User: The target is an XRE family transcriptional regulator from Pseudomonadota.

Target sequence: MPAPPPSPALQHQFGTRIRELRVAMGMSQEAFADRCGFARTYMSRIETGGANPSINAIKVLADALGVSISALFEGM

Starting antibody Fv, with heavy (HC) and light (LC) chains each numbered sequentially: VH: QVQLVQSGAEVKKPGASVKVSCKAFGYTIDTNLMHWVRQAPGQGLEWVGWIVFALNLPRYAQKFQGRVTMTRDTSISTAYMELSRLRSDDTAVYYCARGYRGDPWAFDSWGQGTMVTVSS VL: DIQMTQSPSSVSASVGDRVTIACQASQYISKFLNWYQQRPGKAPQLLIYAASKLASGVPSRFSGSGSGTDFTLTINSLQPEDFATYYCQQSKAPPLTFGGGTKLEIK

The two are predicted to dock like this:
């Protein structure tokens, strides 16, 4: 079965959104990872679109940014 | 480093609004999160909300939702807090505070405070 | 909302004494607990962040400990300038909340 044509990978689009919010709050990637309880390498993979975080991980990210889950996906 | 200077004391009647300003002085602003905290006379500290300075994106404590508006003007490095429908229990010193670089939900630099007195 | 309970509400002590102030969160906050000092008529100043890390310029006689729900600020060898009110504050989740304060008075 051929794979569907690529769209902007949701993982990459999501990771960019997370990074933008984190930077806007003045948080280093290390501090943000620590706040989430994630390894910094996992946080880097999330922000670059190399990870597919679970629903629970997405909730942890939203809480650490002080925003709703829906805000993380605005415009997606 | 950063110095936060707030507008002067205000005396208001119940039902009025007040707008407090907080100007950042410094050649470098490392954090984009500005908090507002109040302290009633002889009482403890109460967080009112924050604004993500770069995004003009506020978040308010539920207690103040619908009565508070936080804004900013990046061109003059100034944050504003407006509180409407004032009542006597809004009498407090209102502080702006910058989020700390190590934890932006901690407050490392504080304005001098603005006394807002609400009385008939 | 996460409620912060501070004890004692006041303490009398002498210069040179060791003082311990407790702070308890109503739910798990990991290490996201900060301590502030407020002198009369002044804005608060950050002393401790992340439960145990000293903010820049804070004397080493101040220390913080704890994780989860129970936290302690310790002041060793009190100095005259340490007589002030101390607040804990959780930074785990909005709304950001403070303890009721502990007033440290000269005996």

Advisor: All structures and outcomes here are computed predictions of the binding interface, not measurements.

User: Does the first step, HC I29V/N32H/V52L with LC K92R, reduce the predicted hold on the target?

Advisor: No, the predicted hold is about the same, so the start remains the reference. HC L52 lies against target A24 and M25, as valine does. HC H32 and LC R92 only graze the target, and HC 29 has no lasting contact either way.

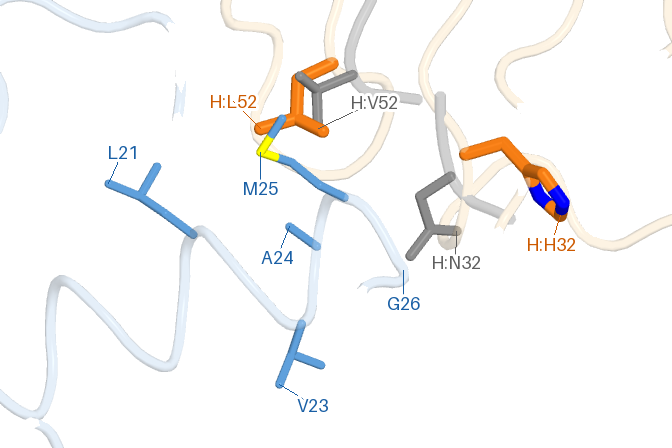
HC V52L/N32H near target A24 and M25, with old side chains gray, new ones orange and target residues blue. Dashes in these pictures mark polar contacts in a single prediction; the discussion ignores those that don't recur across predictions.

User: In which direction does HC W105F with LC F32Y push modelled binding?

Advisor: Modelled binding stays roughly put. HC F105 keeps tryptophan's contact with target R35 but gives up A64, L65 and G66. LC Y32 adds hydrogen bonds to target D34 and the R35 backbone, so gains may offset losses.

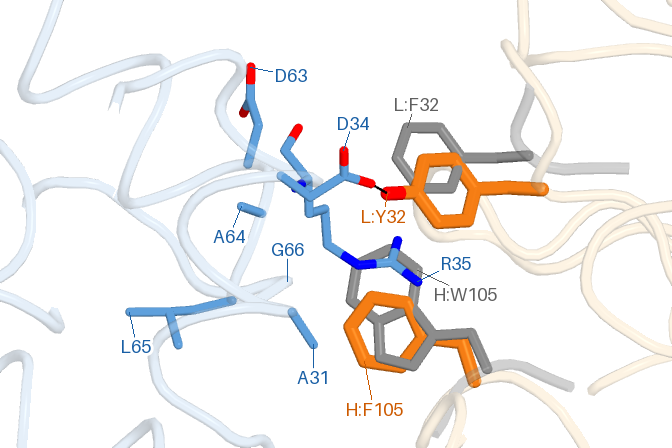
HC W105F and LC F32Y near target D34, R35 and L65.

User: True or false: HC V52L alone costs some predicted binding.

Advisor: True, predicted binding drops. Leucine still meets target A24 and M25, but HC W105 loses its contact with target G66. Leucine's shape may disturb nearby packing, which the accompanying changes in the first step perhaps mask.

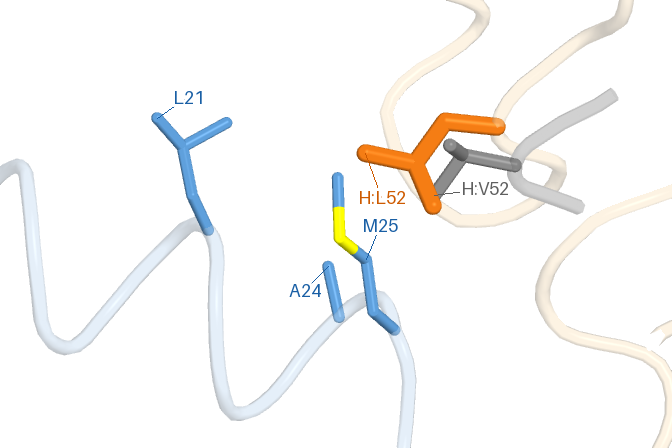
HC V52L beside target L21, A24 and M25.

User: Does HC L55M bring stronger computed binding than the reference?

Advisor: No, computed binding roughly matches it. Flexible methionine keeps leucine's contact with target A24 and also reaches L21, without evident benefit.

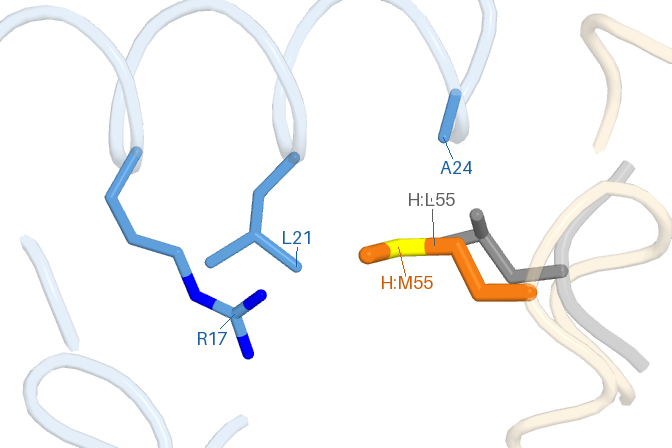
HC L55M near target L21 and A24.

User: Does HC N32S/L33E/R101H/W105Y loosen the expected hold?

Advisor: Yes, the expected hold is reduced. HC Y105 trades some of tryptophan's packing for contact with target M25 and a hydrogen bond to the A64 backbone, while HC R59 loses its bond to target G66. HC E33 puts a charge near hydrophobic target M25, a plausible cost, though no single change can be blamed.

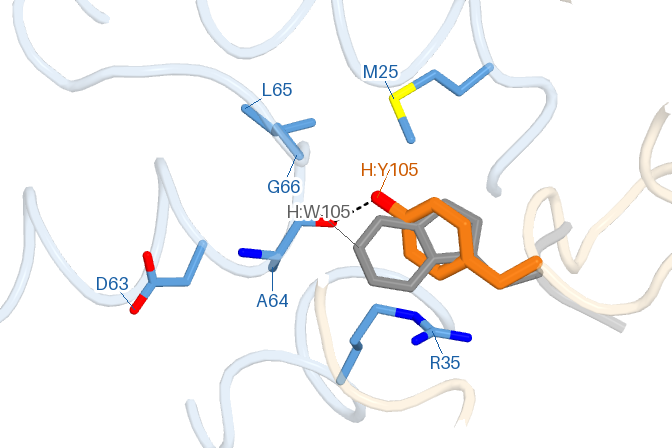
HC W105Y among target M25, R35 and A64.

User: Which way does HC R101K/G102D move predicted binding?

Advisor: Upward in the prediction, and this becomes the reference. HC G102 only brushes target A31, whereas aspartate hydrogen-bonds to both the side chain and backbone of target S28. HC N32 also settles against target M25 and G26. Since HC 101 loses its faint contact, the carboxylate is the likelier contributor, but it is not tested alone.

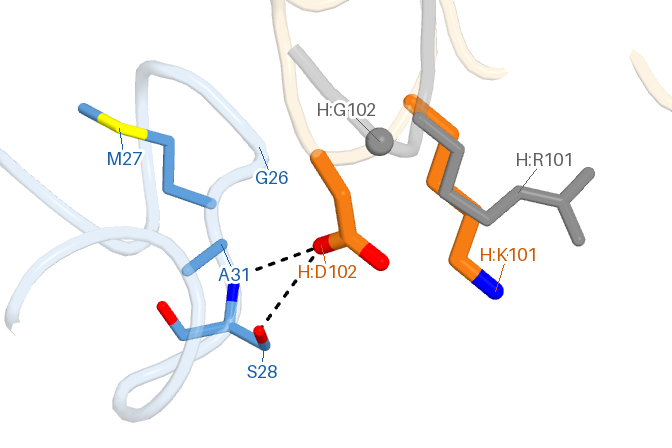
HC R101K/G102D near target G26, S28 and A31.

User: True or false: HC L33F/W50Y sacrifices modelled binding.

Advisor: True, modelled binding falls sharply. HC Y50 gains a hydrogen bond to the target G66 backbone but lacks tryptophan's contact with M25. HC F33 still meets that methionine, while HC N32 loses its packing there. The fit around target M25 probably suffers, through either change or both.

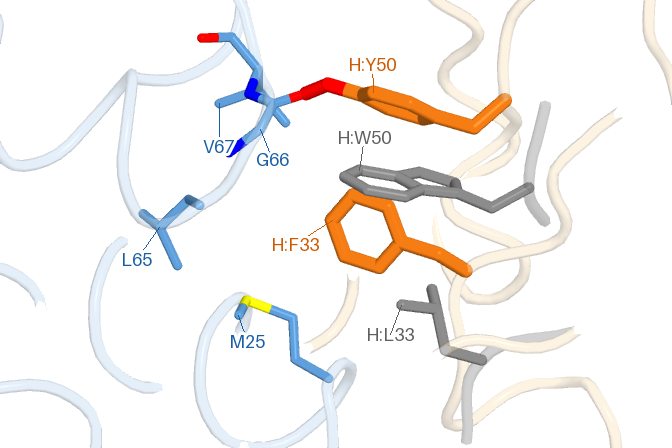
HC L33F/W50Y beside target M25 and G66.

User: Does HC D103E improve on the reference's predicted binding?

Advisor: Yes, stronger binding is predicted, and the change is carried forward. Both acids form a salt bridge with target R35. Glutamate's extra carbon may let the charges meet more comfortably, although the contacts show no gain and HC N32 even loses its packing against target M25 and G26.

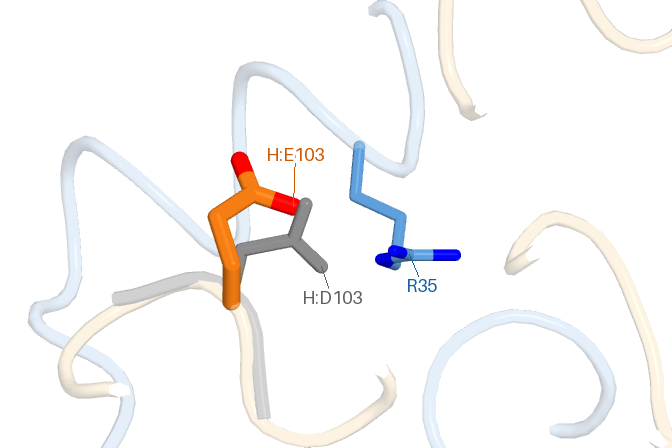
HC D103E beside target R35.

User: Does HC N32H/L57I/W105Y with LC P94H reduce the computed hold?

Advisor: No, the computed hold becomes firmer, making this the reference. Where tryptophan only packs, HC Y105 hydrogen-bonds to the backbone of target A64, L65 and G66 while resting against M25 and R35. A hydroxyl plausibly suits the exposed backbone at this helix end.

HC H32 and T31 gain backbone-to-backbone bonds with target A24 and G26, respectively, while HC I57 and LC H94 remain marginal. HC W105Y and N32H each appear in earlier discarded combinations, so neither earns sole credit.

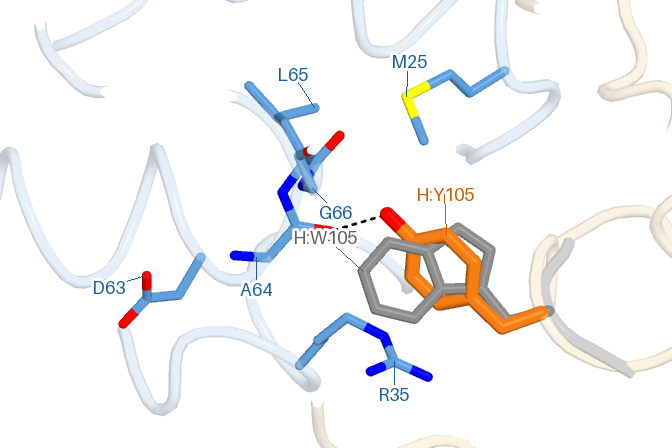
HC W105Y among target M25, R35, A64, L65 and G66.

User: Where does HC D30I/Y105L with LC F32D/H94T send expected binding?

Advisor: Steeply downward, by prediction. HC L105 loses tyrosine's hydrogen bonds and scarcely reaches target R35. LC D32 forms a salt bridge with that arginine, but the bridges from HC E103 to target R35 and LC K31 to target D34 disappear. The new acid may compete for an arginine that has also lost its aromatic neighbours. HC 30 and LC 94 contribute little contact either way.

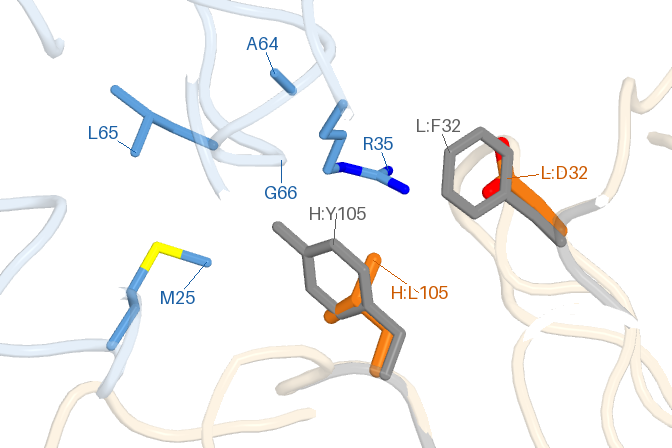
HC Y105L and LC F32D near target M25, R35 and L65.

User: True or false: LC K53S/A55Q costs predicted binding.

Advisor: False; predicted binding is retained. Neither position steadily touches the target before or after.

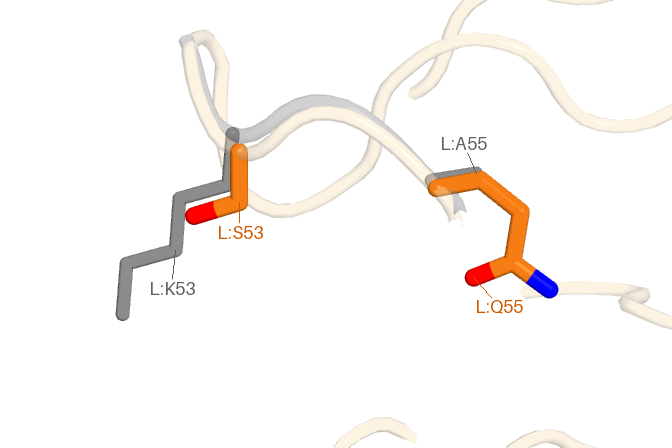
LC K53S/A55Q, with no target residue close enough to draw.

User: Does HC T31K with LC K53S strengthen modelled binding?

Advisor: No, modelled binding is level with the reference. HC 31 bonds to target G26 through its backbone, which lysine supplies just as threonine does. LC 53 stays out of contact.

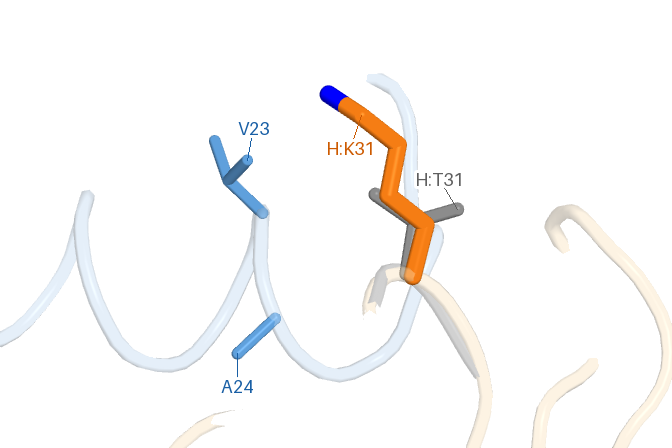
HC T31K near target V23 and A24.

User: Does HC V52I weaken the predicted hold?

Advisor: No, the predicted hold is essentially unaffected. Isoleucine keeps contact with target A24 and adds M25. It shares valine's branching near the backbone, which may explain why it is tolerated better than leucine alone, though the reference differs between those steps.

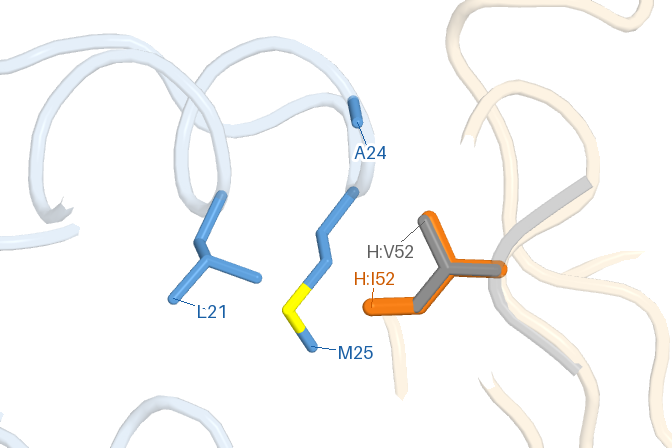
HC V52I beside target L21, A24 and M25.

User: In which direction does LC I29V shift computed binding?

Advisor: Computed binding stays about where it is. Neither side chain has a lasting target contact.

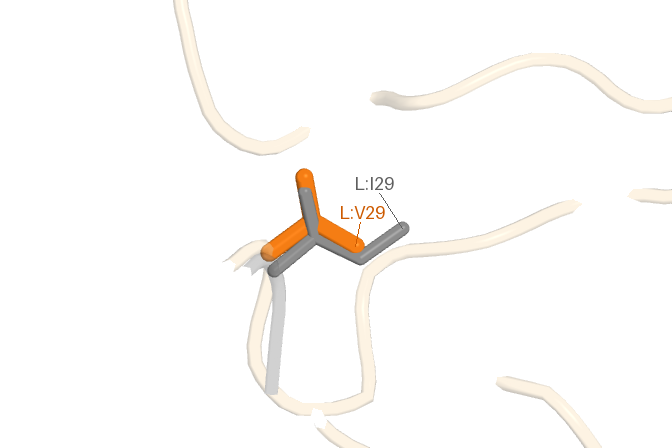
LC I29V, with no target residue within drawing range.

User: True or false: HC H32R/L33V/K101I/P104T gives up expected binding.

Advisor: True, a large loss is expected. HC R32 lacks histidine's backbone bond to target A24, and HC L55 parts from target E20. HC T104 keeps proline's contact with target M27 and adds a bond to the M25 backbone, but losing the rigid ring may loosen the loop. HC V33 and I101 have much the same contacts as before, and the causes cannot be separated.

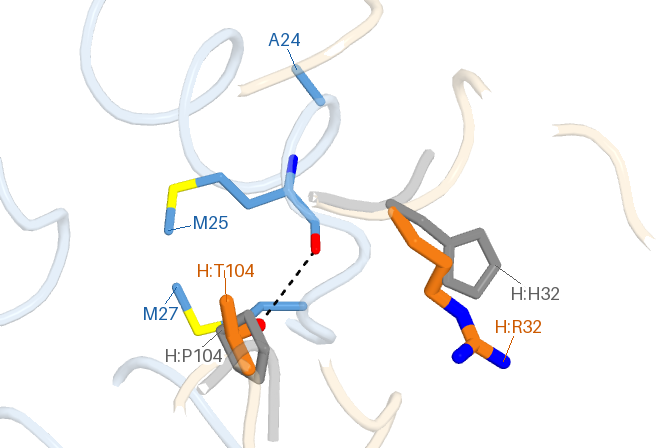
HC H32R/P104T near target A24, M25 and M27.

User: Does HC T31K alone give stronger predicted binding?

Advisor: No, predicted binding is comparable to the reference. The backbone bond to target G26 again survives the side-chain swap.

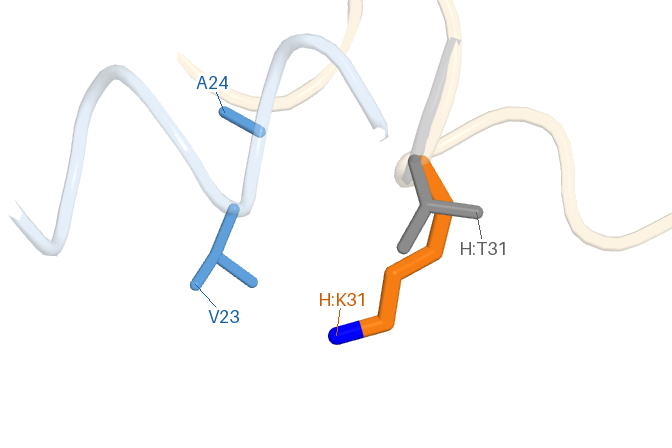
HC T31K beside target V23 and A24.

User: Does HC K101T reduce the modelled hold?

Advisor: No, the modelled hold is about unchanged. Both residues merely skim target G26, suggesting that the positive charge is dispensable.

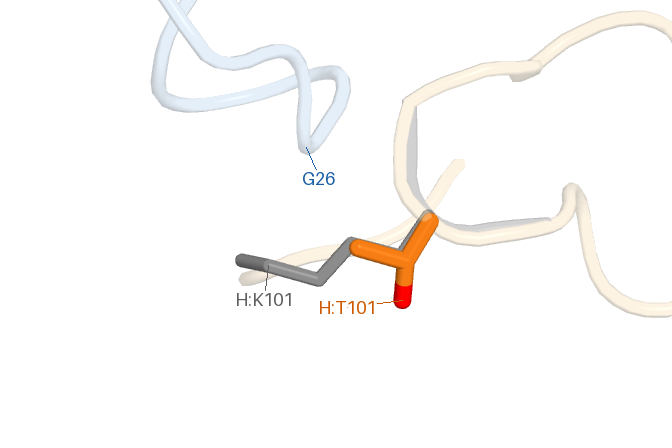
HC K101T near target G26.

User: Which design comes out best overall?

Advisor: The one carrying HC N32H/L57I/R101K/G102D/D103E/W105Y and LC P94H. It is predicted to bind far better than the start, with a confidently modelled interface.

Final sequence: VH: QVQLVQSGAEVKKPGASVKVSCKAFGYTIDTHLMHWVRQAPGQGLEWVGWIVFALNIPRYAQKFQGRVTMTRDTSISTAYMELSRLRSDDTAVYYCARGYKDEPYAFDSWGQGTMVTVSS VL: DIQMTQSPSSVSASVGDRVTIACQASQYISKFLNWYQQRPGKAPQLLIYAASKLASGVPSRFSGSGSGTDFTLTINSLQPEDFATYYCQQSKAHPLTFGGGTKLEIK

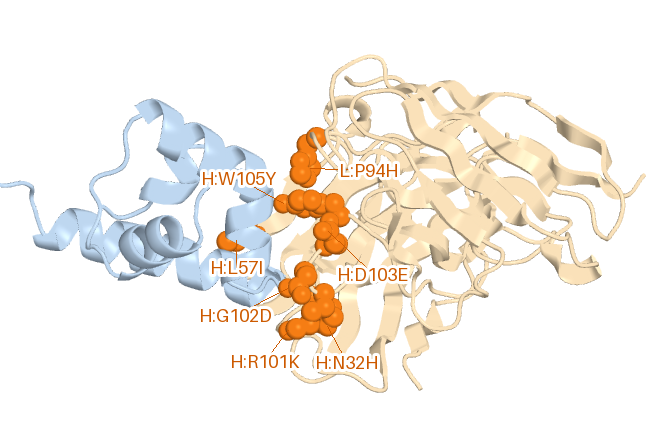
The final complex, with the target pale blue, the binder pale orange and side chains that differ from the start as orange spheres.

User: What does this target want from a binder?

Advisor: The predictions favor surrounding target R35 with glutamate at HC 103 and aromatic rings at HC 105 and LC 32, while LC K31 pairs with target D34. They also favor, within combined changes, aspartate at HC 102 to bond with target S28 and tyrosine at HC 105 to reach the target backbone from A64 to G66.

Around target A24, M25 and M27, they favor hydrophobic packing from HC L33, L55 and P104, with valine or isoleucine at HC 52. HC 31 and H32 supply backbone bonds, and HC W50 and R59 engage target G66.

They argue against HC V52L alone, and against combinations that strip the rings from around target R35 or replace HC L33, W50 or P104. An added hydrogen bond or salt bridge is no guarantee of predicted gain when existing contacts are lost with it.